# Designing a minibinder against CymR

The starting design is a 70-residue helical minibinder set against the HTH-type transcriptional regulator CymR from Staphylococcaceae.

Target sequence: MKISTRGRYGLYFMLTLAKDYGVKKRSVKSVATERDISDLYLEQIVANLKKDGLVKSTRGAYGGYELNFPPDEITVGQVFSAVEENIMIVDADNHETKNESFLWKRIRDAVNDVLDHTTLHDIVDNDTDDFDGYMFYI

Starting binder sequence: PPPTPQERARNFAERRYGEDAPEEGFLFRRWARENAERLGLDASGLDNALFAGADEARLERLFDQFEAEQ

The two are predicted to dock like this:
């Protein structure tokens, strides 16, 4: 399974906001600096998150980004959709038989089912027994 | 290049809801996925694939139905 840099950074940004939900807002620059990510690249990702309603921004000196909905209402699947992550499980385009197509479809459906039923809260809450921030990588 | 299905849904929400479009669009997509079978939508992909093949008239009917069920 391959998750692009866009998917990983989008999820990292969302998990960062989920962790601070109800506590503080985060700027793109602060998150980018924390993970040594290009400010410009992360801004493009965050713009898509905002267009899909996952985050909202507040202007001014005390501004920044925060989740637009509680972490238990936002799924990983929604994050990947917003950043247009196209997850490659297997090379489905090269299937030679109906039986092989059937298998790859089932695997793809199972992966998407997990993504659509795993919330940001599930990840943040499950990470409380481990290192904060380090467990956000997929 | 033609807009993706997700871009079309975003543009449609923007025309209907203005400043509320990001939030209403999110709620619309969540509602659509939760009800995909009865709406005739393919819920096997991520949200951005949910409206593949939906033309503007079908999107309009889906938004009308979403509003009616809220």
């Amino acid at each position: 399974m391959k998750i692009s840099t866009r998917g990983r950074y989008g999820l990292y940004f969302m998990l960062t906001l989920a962790k601070d939900y109800g506590v503080k807002k985060r700027s793109v620059k602060s998150v980018a600096t924390e993970r040594d990510i290009s400010d410009l690249y992360l801004e493009q990702i965050v713009a898509n998150l905002k267009k899909d309603g996952l985050v909202k921004s507040t202007r001014g000196a005390y501004g920044g980004y925060e989740l637009n909905f509680p972490p238990d209402e936002i799924t990983v699947g929604q994050v990947f959709s917003a950043v247009e992550e196209n997850i490659m499980i297997v090379d489905a385009d090269n299937h030679e038989t109906k039986n092989e197509s059937f298998l790859w479809k089932r695997i793809r459906d199972a992966v998407n089912d997990v993504l659509d039923h795993t919330t940001l809260h599930d990840i943040v809450d499950n990470d409380t027994d481990d290192f904060d921030g380090y467990m956000f990588y997929i | 290049p033609p807009p993706t299905p997700q871009e079309r849904a975003r543009n449609f929400a923007e025309r209907r809801y203005g400043e509320d479009a990001p939030e209403e669009g999110f709620l619309f997509r969540r509602w659509a996925r939760e009800n995909a079978e009865r709406l005739g939508l393919d819920a096997s992909g991520l949200d951005n694939a949910l409206f593949a093949g939906a033309d503007e008239a079908r999107l309009e009917r889906l938004f009308d139905q979403f509003e009616a069920e809220q």

The binder's helix 2 lies along the target. Its Phe26 rests against target Leu54, Phe69 and Gln78, with Glu23 and Leu27 also meeting Phe69. Arg29 of this helix hydrogen-bonds to the backbone of target Asp52, while Arg30 and Arg33 form salt bridges with target Glu73 and Asp116, respectively. From helix 1, Arg10 pairs with target Asp52 and Glu84, and Gln6 hydrogen-bonds to the backbone of target Ser81. Further along the binder, Ser44 and Asp47 make backbone hydrogen bonds to target Asn112 and Ser81.

All structures and binding effects described here come from computational prediction, not from measurement. Each variant mutates the binder and is compared with the incumbent, the best design up to that point.

## 1. Arg33→Tyr

With Arg33→Tyr, predicted binding is weaker. In the starting design this helix 2 arginine lies against target Asp116 and forms a salt bridge with it. Tyrosine can donate a hydrogen bond but has no positive charge, which may account for the decline. The variant cannot be placed reliably on the target, so the ring's contacts are unknown.

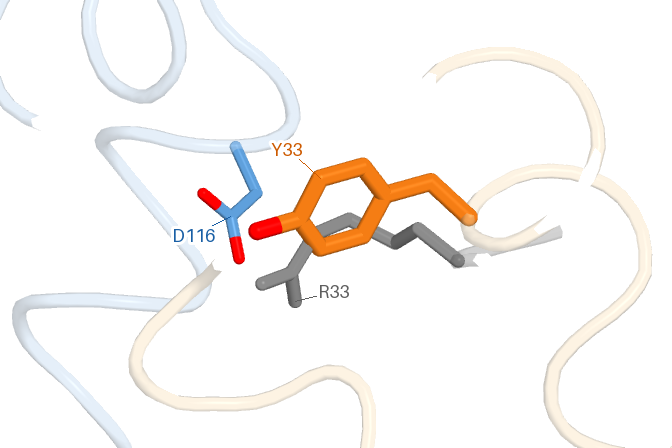
Arg33→Tyr near target Asp116, with the old side chain in gray, the new one in orange and target residues in blue. The close-ups each come from a single predicted structure, whose polar contacts are dashed; a bond that most other predictions lack is treated as absent in the text.

## 2. Phe26→Trp

The Phe26→Trp variant is predicted to bind much more weakly. Phe26, in helix 2, nestles among target Leu54, Phe69 and Gln78, a largely nonpolar setting. Tryptophan keeps the aromatic character, but its larger double ring may not fit the same space. No dependable arrangement of the complex emerges to confirm this.

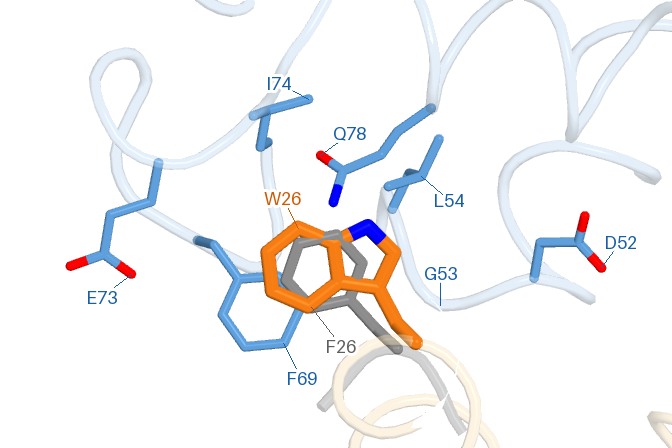
Phe26→Trp among target residues including Leu54, Phe69 and Gln78.

## 3. Pro22→Ala

Pro22→Ala makes the binder less likely to bind, by the model. This helix 2 proline only grazes the target stretch from Lys50 to Gly53, and the alanine variant's position is uncertain. Such light contact explains little. Proline restricts the backbone, so its value may lie in holding the early part of the helix in shape.

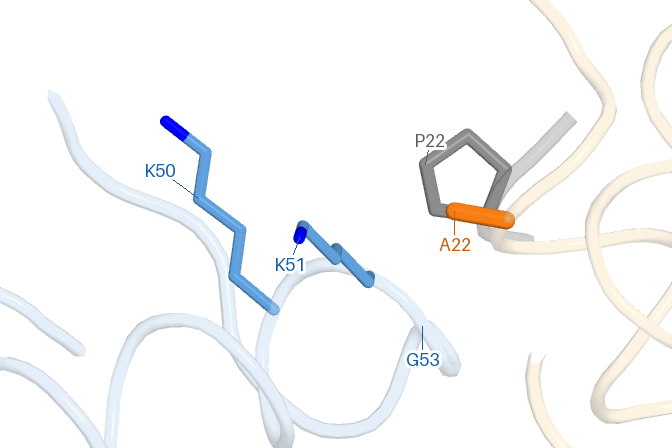
Pro22→Ala beside target Lys50, Lys51 and Gly53.

## 4. Phe26→Ile

Predicted binding is far weaker for Phe26→Ile, and the model settles on no trustworthy complex. Isoleucine is hydrophobic, but it is shorter and branches close to the backbone, so it probably cannot span target Leu54, Phe69 and Gln78 as the flat ring does. Together with the tryptophan result, this suggests that the site selects for shape as well as nonpolar character.

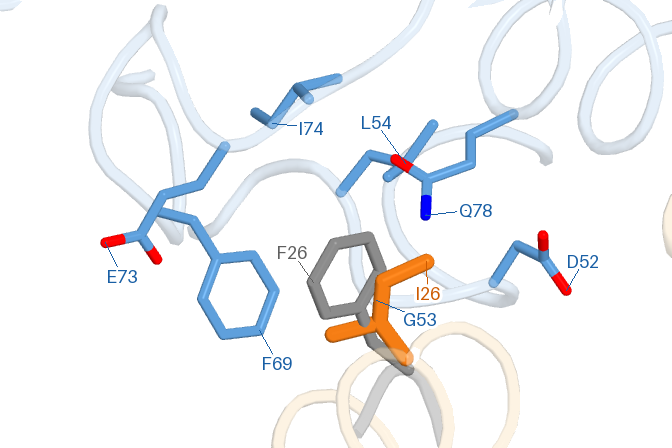
Phe26→Ile with target Leu54, Phe69, Gln78 and their neighbors.

## 5. Asp47→Glu

Asp47→Glu leaves predicted binding essentially unchanged. The backbone hydrogen bond between this helix 3 residue and target Ser81 gives way to faint contact with target Gln78 and Ser81. Binder Gln6 also loses its bond to the Ser81 backbone. Neither bond appears decisive, and the longer acid offers no evident advantage, so the starting design remains the incumbent.

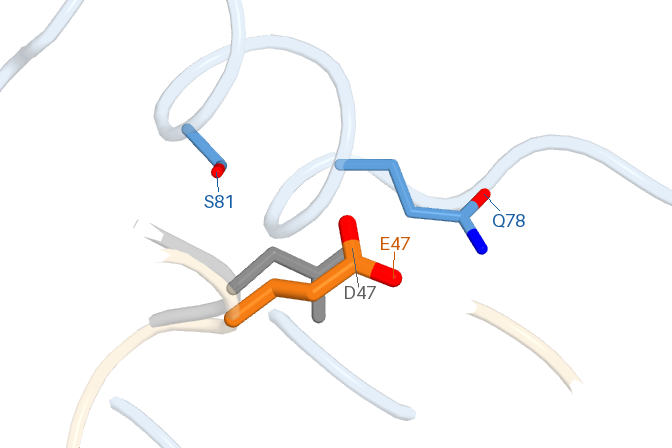
Asp47→Glu next to target Gln78 and Ser81.

## 6. Ala54→Val

The Ala54→Val variant is predicted to bind much more tightly. Position 54 sits in a binder loop, and neither alanine nor valine makes lasting contact with the target. The new contact appears elsewhere, where binder Leu46 settles against target Asn112. The larger, branched side chain may steady the binder's own packing and so help position Leu46, although the contacts do not establish this. The variant becomes the incumbent, and Val54 is carried forward.

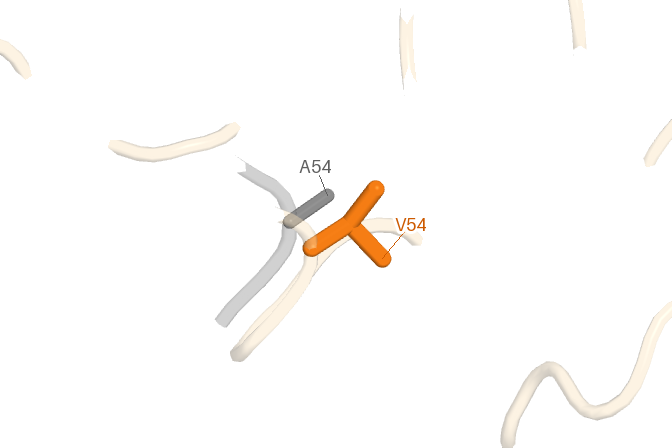
Ala54→Val, with no target residue near enough to be shown.

## 7. Gly25→Trp

Gly25→Trp leaves the binder much less likely to bind, by the model. The helix 2 glycine has no persistent target contact, whereas tryptophan leans on target Asp52 and hydrogen-bonds to it. Meanwhile binder Arg10 loses its salt bridge with target Glu84, and binder Asn48 comes away from target Ser81. In this sequence, making room for the ring may shift the surrounding interface at a cost that the new bond does not repay.

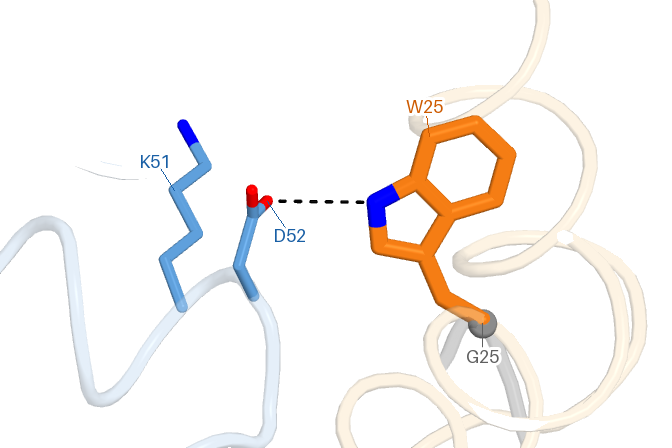
Gly25→Trp alongside target Lys51 and Asp52.

## 8. Arg33→Ala

For Arg33→Ala, predicted binding is much weaker. Alanine is too short to reach target Asp116, so both the packing and the salt bridge disappear. Binder Arg10 also parts from target Glu84. Since an uncharged ring and now a small side chain both fall short, a long, positive residue seems to be what suits this acidic spot.

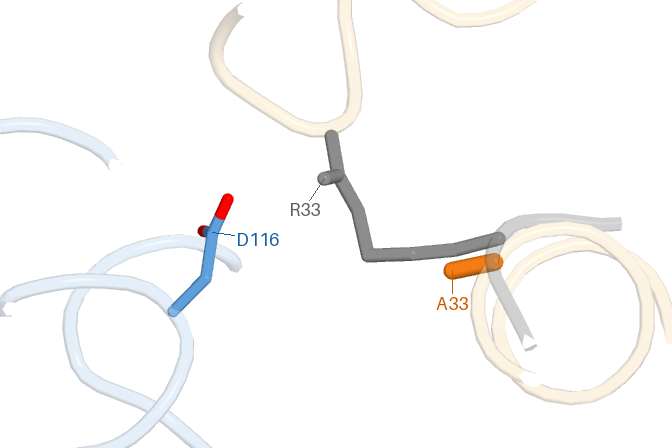
Arg33→Ala opposite target Asp116.

## 9. Ala68→Arg

Predicted binding stays about the same with Ala68→Arg. This position is in helix 4, near the binder's C-terminus, and neither side chain engages the target consistently. Positive charge seems to bring little when it has no target partner within reach. The incumbent keeps its alanine.

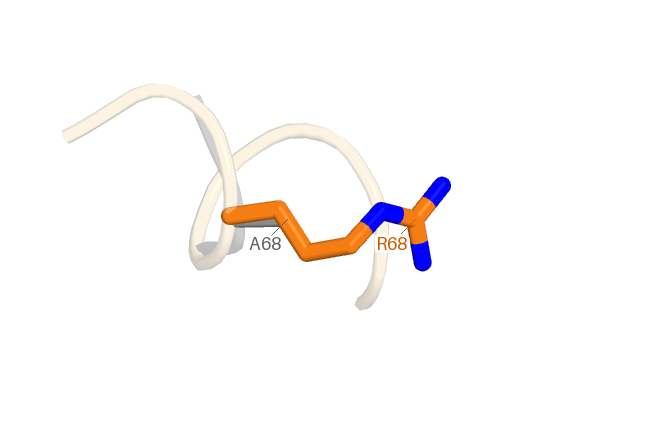
Ala68→Arg, which has no target residue close enough to draw.

## 10. Pro22→Gly/Ser44→Glu/Asn48→Val

The Pro22→Gly/Ser44→Glu/Asn48→Val variant is predicted to bind far more weakly. In the incumbent, Pro22 skims target Lys50 to Gly53, loop residue Ser44 makes a backbone hydrogen bond to target Asn112, and Asn48 of helix 3 lies against target Ser81 with a backbone hydrogen bond of its own. The variant has no reliable placement. Glycine could loosen helix 2, glutamate adds charge, and valine is a poorer match for a polar neighbor, but their effects cannot be separated.

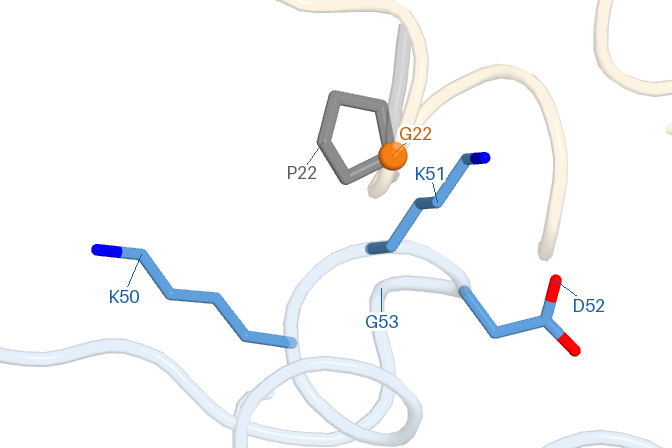
Pro22→Gly, one of this variant's mutations, near target Lys50, Lys51, Asp52 and Gly53.

## 11. Arg10→Ile

Arg10→Ile makes predicted binding much weaker. The helix 1 arginine bridges to target Asp52 and Glu84 while lying against the like-charged target Lys51. Isoleucine keeps only the packing with Lys51. Binder Asp47 gains contact with target Ser81, but binder Arg29 loses its packing with target Asp52, and binder Leu46 leaves target Asn112 and Leu115. Pairing with the acidic surface apparently outweighs any repulsion from the lysine.

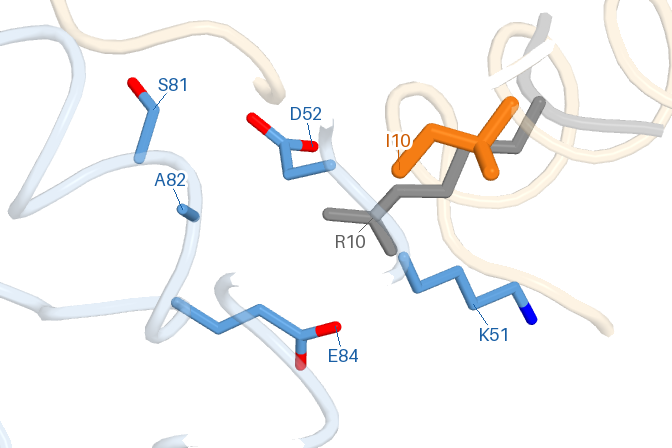
Arg10→Ile with target Lys51, Asp52, Ser81, Ala82 and Glu84.

## 12. Arg30→Glu

By the model, the Arg30→Glu variant is far less likely to bind. Arg30 extends from helix 2 to form a salt bridge with target Glu73. Reversing the charge would leave two carboxylates facing each other, turning attraction into repulsion. That is the likely cause, though the predicted complex is too uncertain to show it.

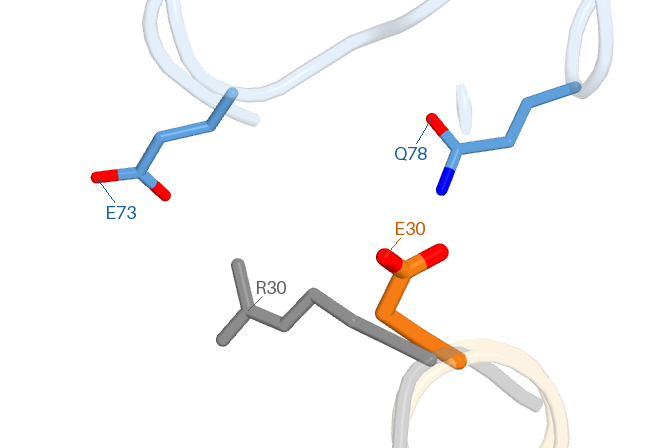
Arg30→Glu near target Glu73 and Gln78, with the variant superimposed on the incumbent's pose.

## 13. Glu14→Tyr/Leu46→Gly/Arg58→Glu

With Glu14→Tyr/Leu46→Gly/Arg58→Glu, predicted binding is much weaker. In helix 1, Tyr14 rests on target Lys51 and hydrogen-bonds to its backbone, where glutamate made only glancing contact. Gly46 gives up the loop leucine's packing with target Asn112 and Leu115. Position 58, in helix 4, stays clear of the target.

The backbone hydrogen bond to target Asn112 moves from binder Ser44 to Gly45, and binder Asn48 gains a bond to target Ser81. Binder Arg10 loses its bridge to target Glu84, and binder Arg29 its packing with target Asp52. Removing the leucine is a plausible cost, but this variant does not isolate it.

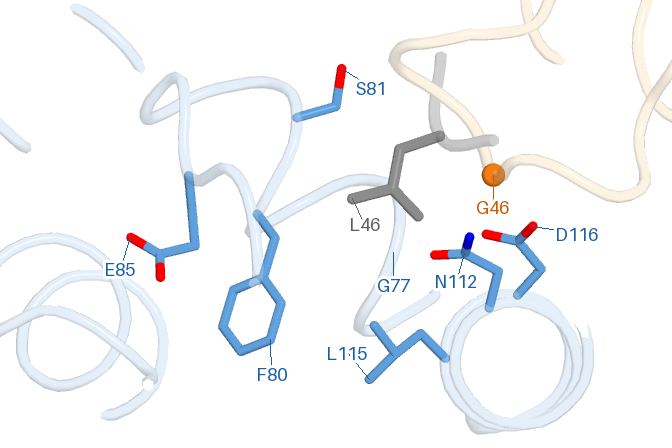
Leu46→Gly, one of this variant's mutations, among target residues including Asn112, Leu115 and Asp116.

## 14. Glu23→Leu/Arg30→His/Arg33→Leu

Glu23→Leu/Arg30→His/Arg33→Leu is predicted to bind much more weakly. All three positions lie in helix 2. In the incumbent, Glu23 hydrogen-bonds to target Asn68 and rests against Asn68 and Phe69, while the arginines pair with target Glu73 and Asp116. Neither leucine nor a mostly neutral histidine is likely to replace those salt bridges. The result fits the earlier arginine mutations, but with no credible complex to inspect, each change's share is unknown.

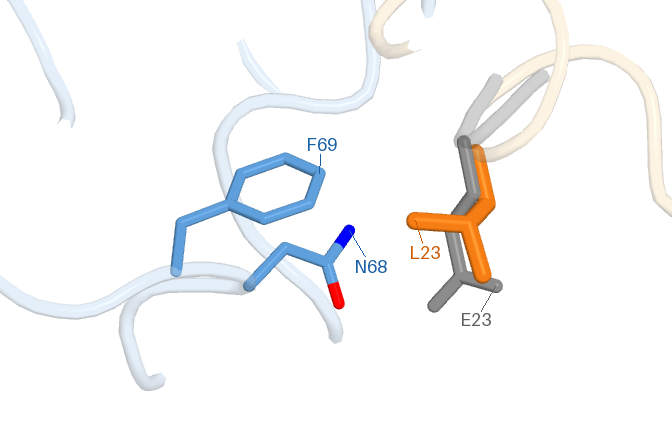
Glu23→Leu, one of this variant's mutations, beside target Asn68 and Phe69.

## 15. Asp47→His

Predicted binding is far weaker with Asp47→His. The incumbent's aspartate only brushes target Gln78 and Ser81. Histidine presses against target Gly77 and Ser81 and hydrogen-bonds to the Gly77 backbone and to target Asp116, while binder Gly45 gains a backbone bond to target Asn112.

However, binder Leu46 loses its packing with target Asn112 and Leu115, and binder Asn48 separates from target Ser81. The ring may be displacing neighbors that matter more than its own bonds. Glutamate was tolerated here in the starting design, so either the ring's shape or the lost negative charge could be responsible.

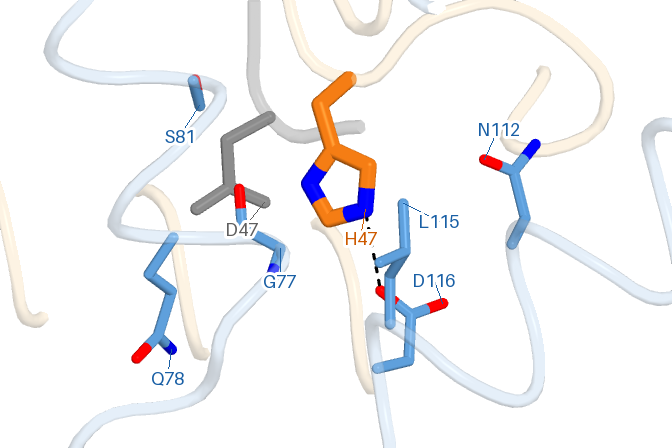
Asp47→His with target Gly77, Ser81, Asp116 and nearby residues.

## 16. Gln6→His/Glu23→Ala/Gly25→Trp

The Gln6→His/Glu23→Ala/Gly25→Trp variant is predicted to bind more tightly. In helix 1, His6 hydrogen-bonds to target Asp52 and lies against target Ser81, both of which the incumbent's glutamine only skims. Trp25 again covers Asp52 and bonds to it. Ala23 gives up the hydrogen bond to target Asn68 and keeps only light contact with Asn68 and Phe69. Elsewhere, binder Phe26 extends its packing to target Ile74, and binder Arg10 loses its bridge to target Glu84.

Gly25→Trp alone was strongly unfavorable on the same incumbent, so its effect depends on one or both companion mutations. Perhaps they let helix 2 settle in a way that accommodates the ring. No single mutation can take the credit, and all three are carried forward in the new incumbent.

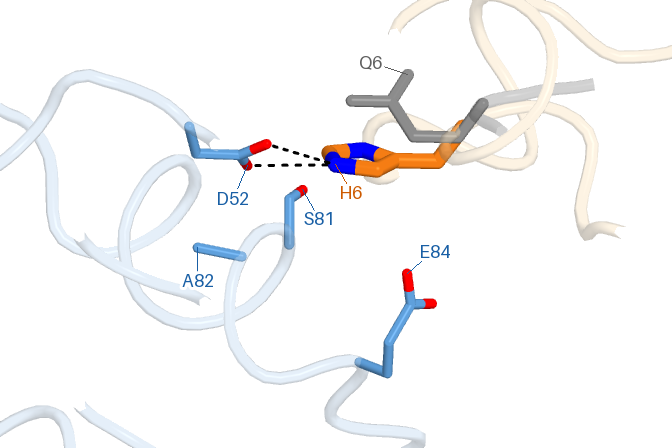
Gln6→His, one of this variant's mutations, near target Asp52, Ser81, Ala82 and Glu84.

## 17. Arg10→His/Pro22→Tyr/Leu46→Gln

Arg10→His/Pro22→Tyr/Leu46→Gln leaves the binder much less likely to bind, by the model. His10 still meets target Lys51 but lacks the salt bridge to target Asp52. Tyr22 lies against target Lys50 and Lys51, which proline hardly reaches. Leu46, resting on target Gly77 and Phe80 in this incumbent, gives way to a glutamine that hydrogen-bonds to the backbone of target Glu85 and Ile87. Binder Phe26 also loses contact with target Ile74. The new contacts appear not to compensate for the lost charge pairing and nonpolar packing, though no one mutation can be singled out.

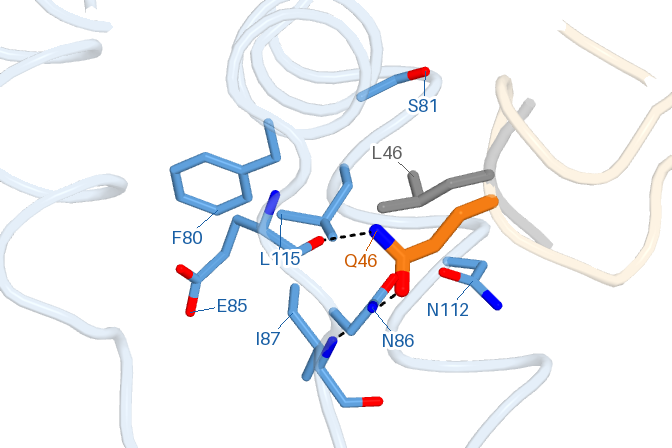
Leu46→Gln, one of this variant's mutations, with target residues including Phe80, Glu85 and Ile87.

## 18. Arg33→Pro

With Arg33→Pro, predicted binding is much weaker. Proline cannot reproduce the arginine's packing or salt bridge with target Asp116, and the model is unsure where the variant sits. Proline also lacks the backbone NH that helical hydrogen bonding requires, so it may distort helix 2. The lost positive side chain is common to every replacement tried here, making it the simplest shared explanation.

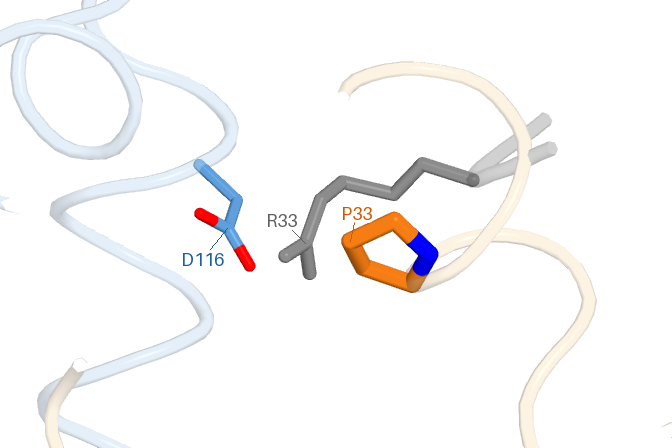
Arg33→Pro facing target Asp116.

## The resulting design and what CymR favors

The best design overall is variant 16, which differs from the start by Gln6→His/Glu23→Ala/Gly25→Trp/Ala54→Val. Its predicted binding is much stronger than the starting design's, and its interface is modelled with confidence.

Final binder sequence: PPPTPHERARNFAERRYGEDAPAEWFLFRRWARENAERLGLDASGLDNALFAGVDEARLERLFDQFEAEQ

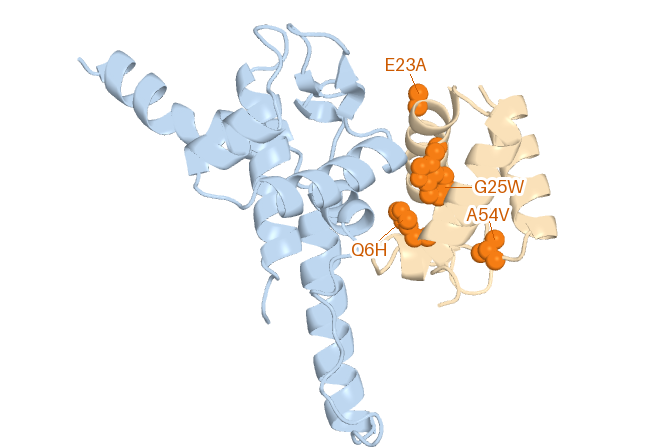
The whole final complex, with the target in pale blue, the binder in pale orange and the side chains that differ from the start as orange spheres.

The predictions favor a phenylalanine at binder position 26, fitted among target Leu54, Phe69, Ile74 and Gln78, with binder Leu27 alongside. Around it they favor long, positive side chains facing the target's acids: Arg10 at Asp52, Arg30 at Glu73 and Arg33 at Asp116. Binder Arg29 also pairs with Asp52, although it is never mutated. The bridge to target Glu84 appears dispensable, since the best design lacks it.

Binder His6 and Trp25 add hydrogen bonds to target Asp52 and are favored as a set with Ala23. Away from direct contact, the predictions prefer valine to alanine at binder position 54, and they support keeping Pro22. A nonpolar residue at binder position 46 also seems useful, though it is only changed in combination.

The predictions argue against neutralizing or reversing the tested arginine contacts, replacing Phe26 with a bulkier or a branched side chain, putting histidine at position 47, and introducing Trp25 alone. On this target, an added hydrogen bond is a poor guide to predicted binding when it comes at the expense of neighboring packing.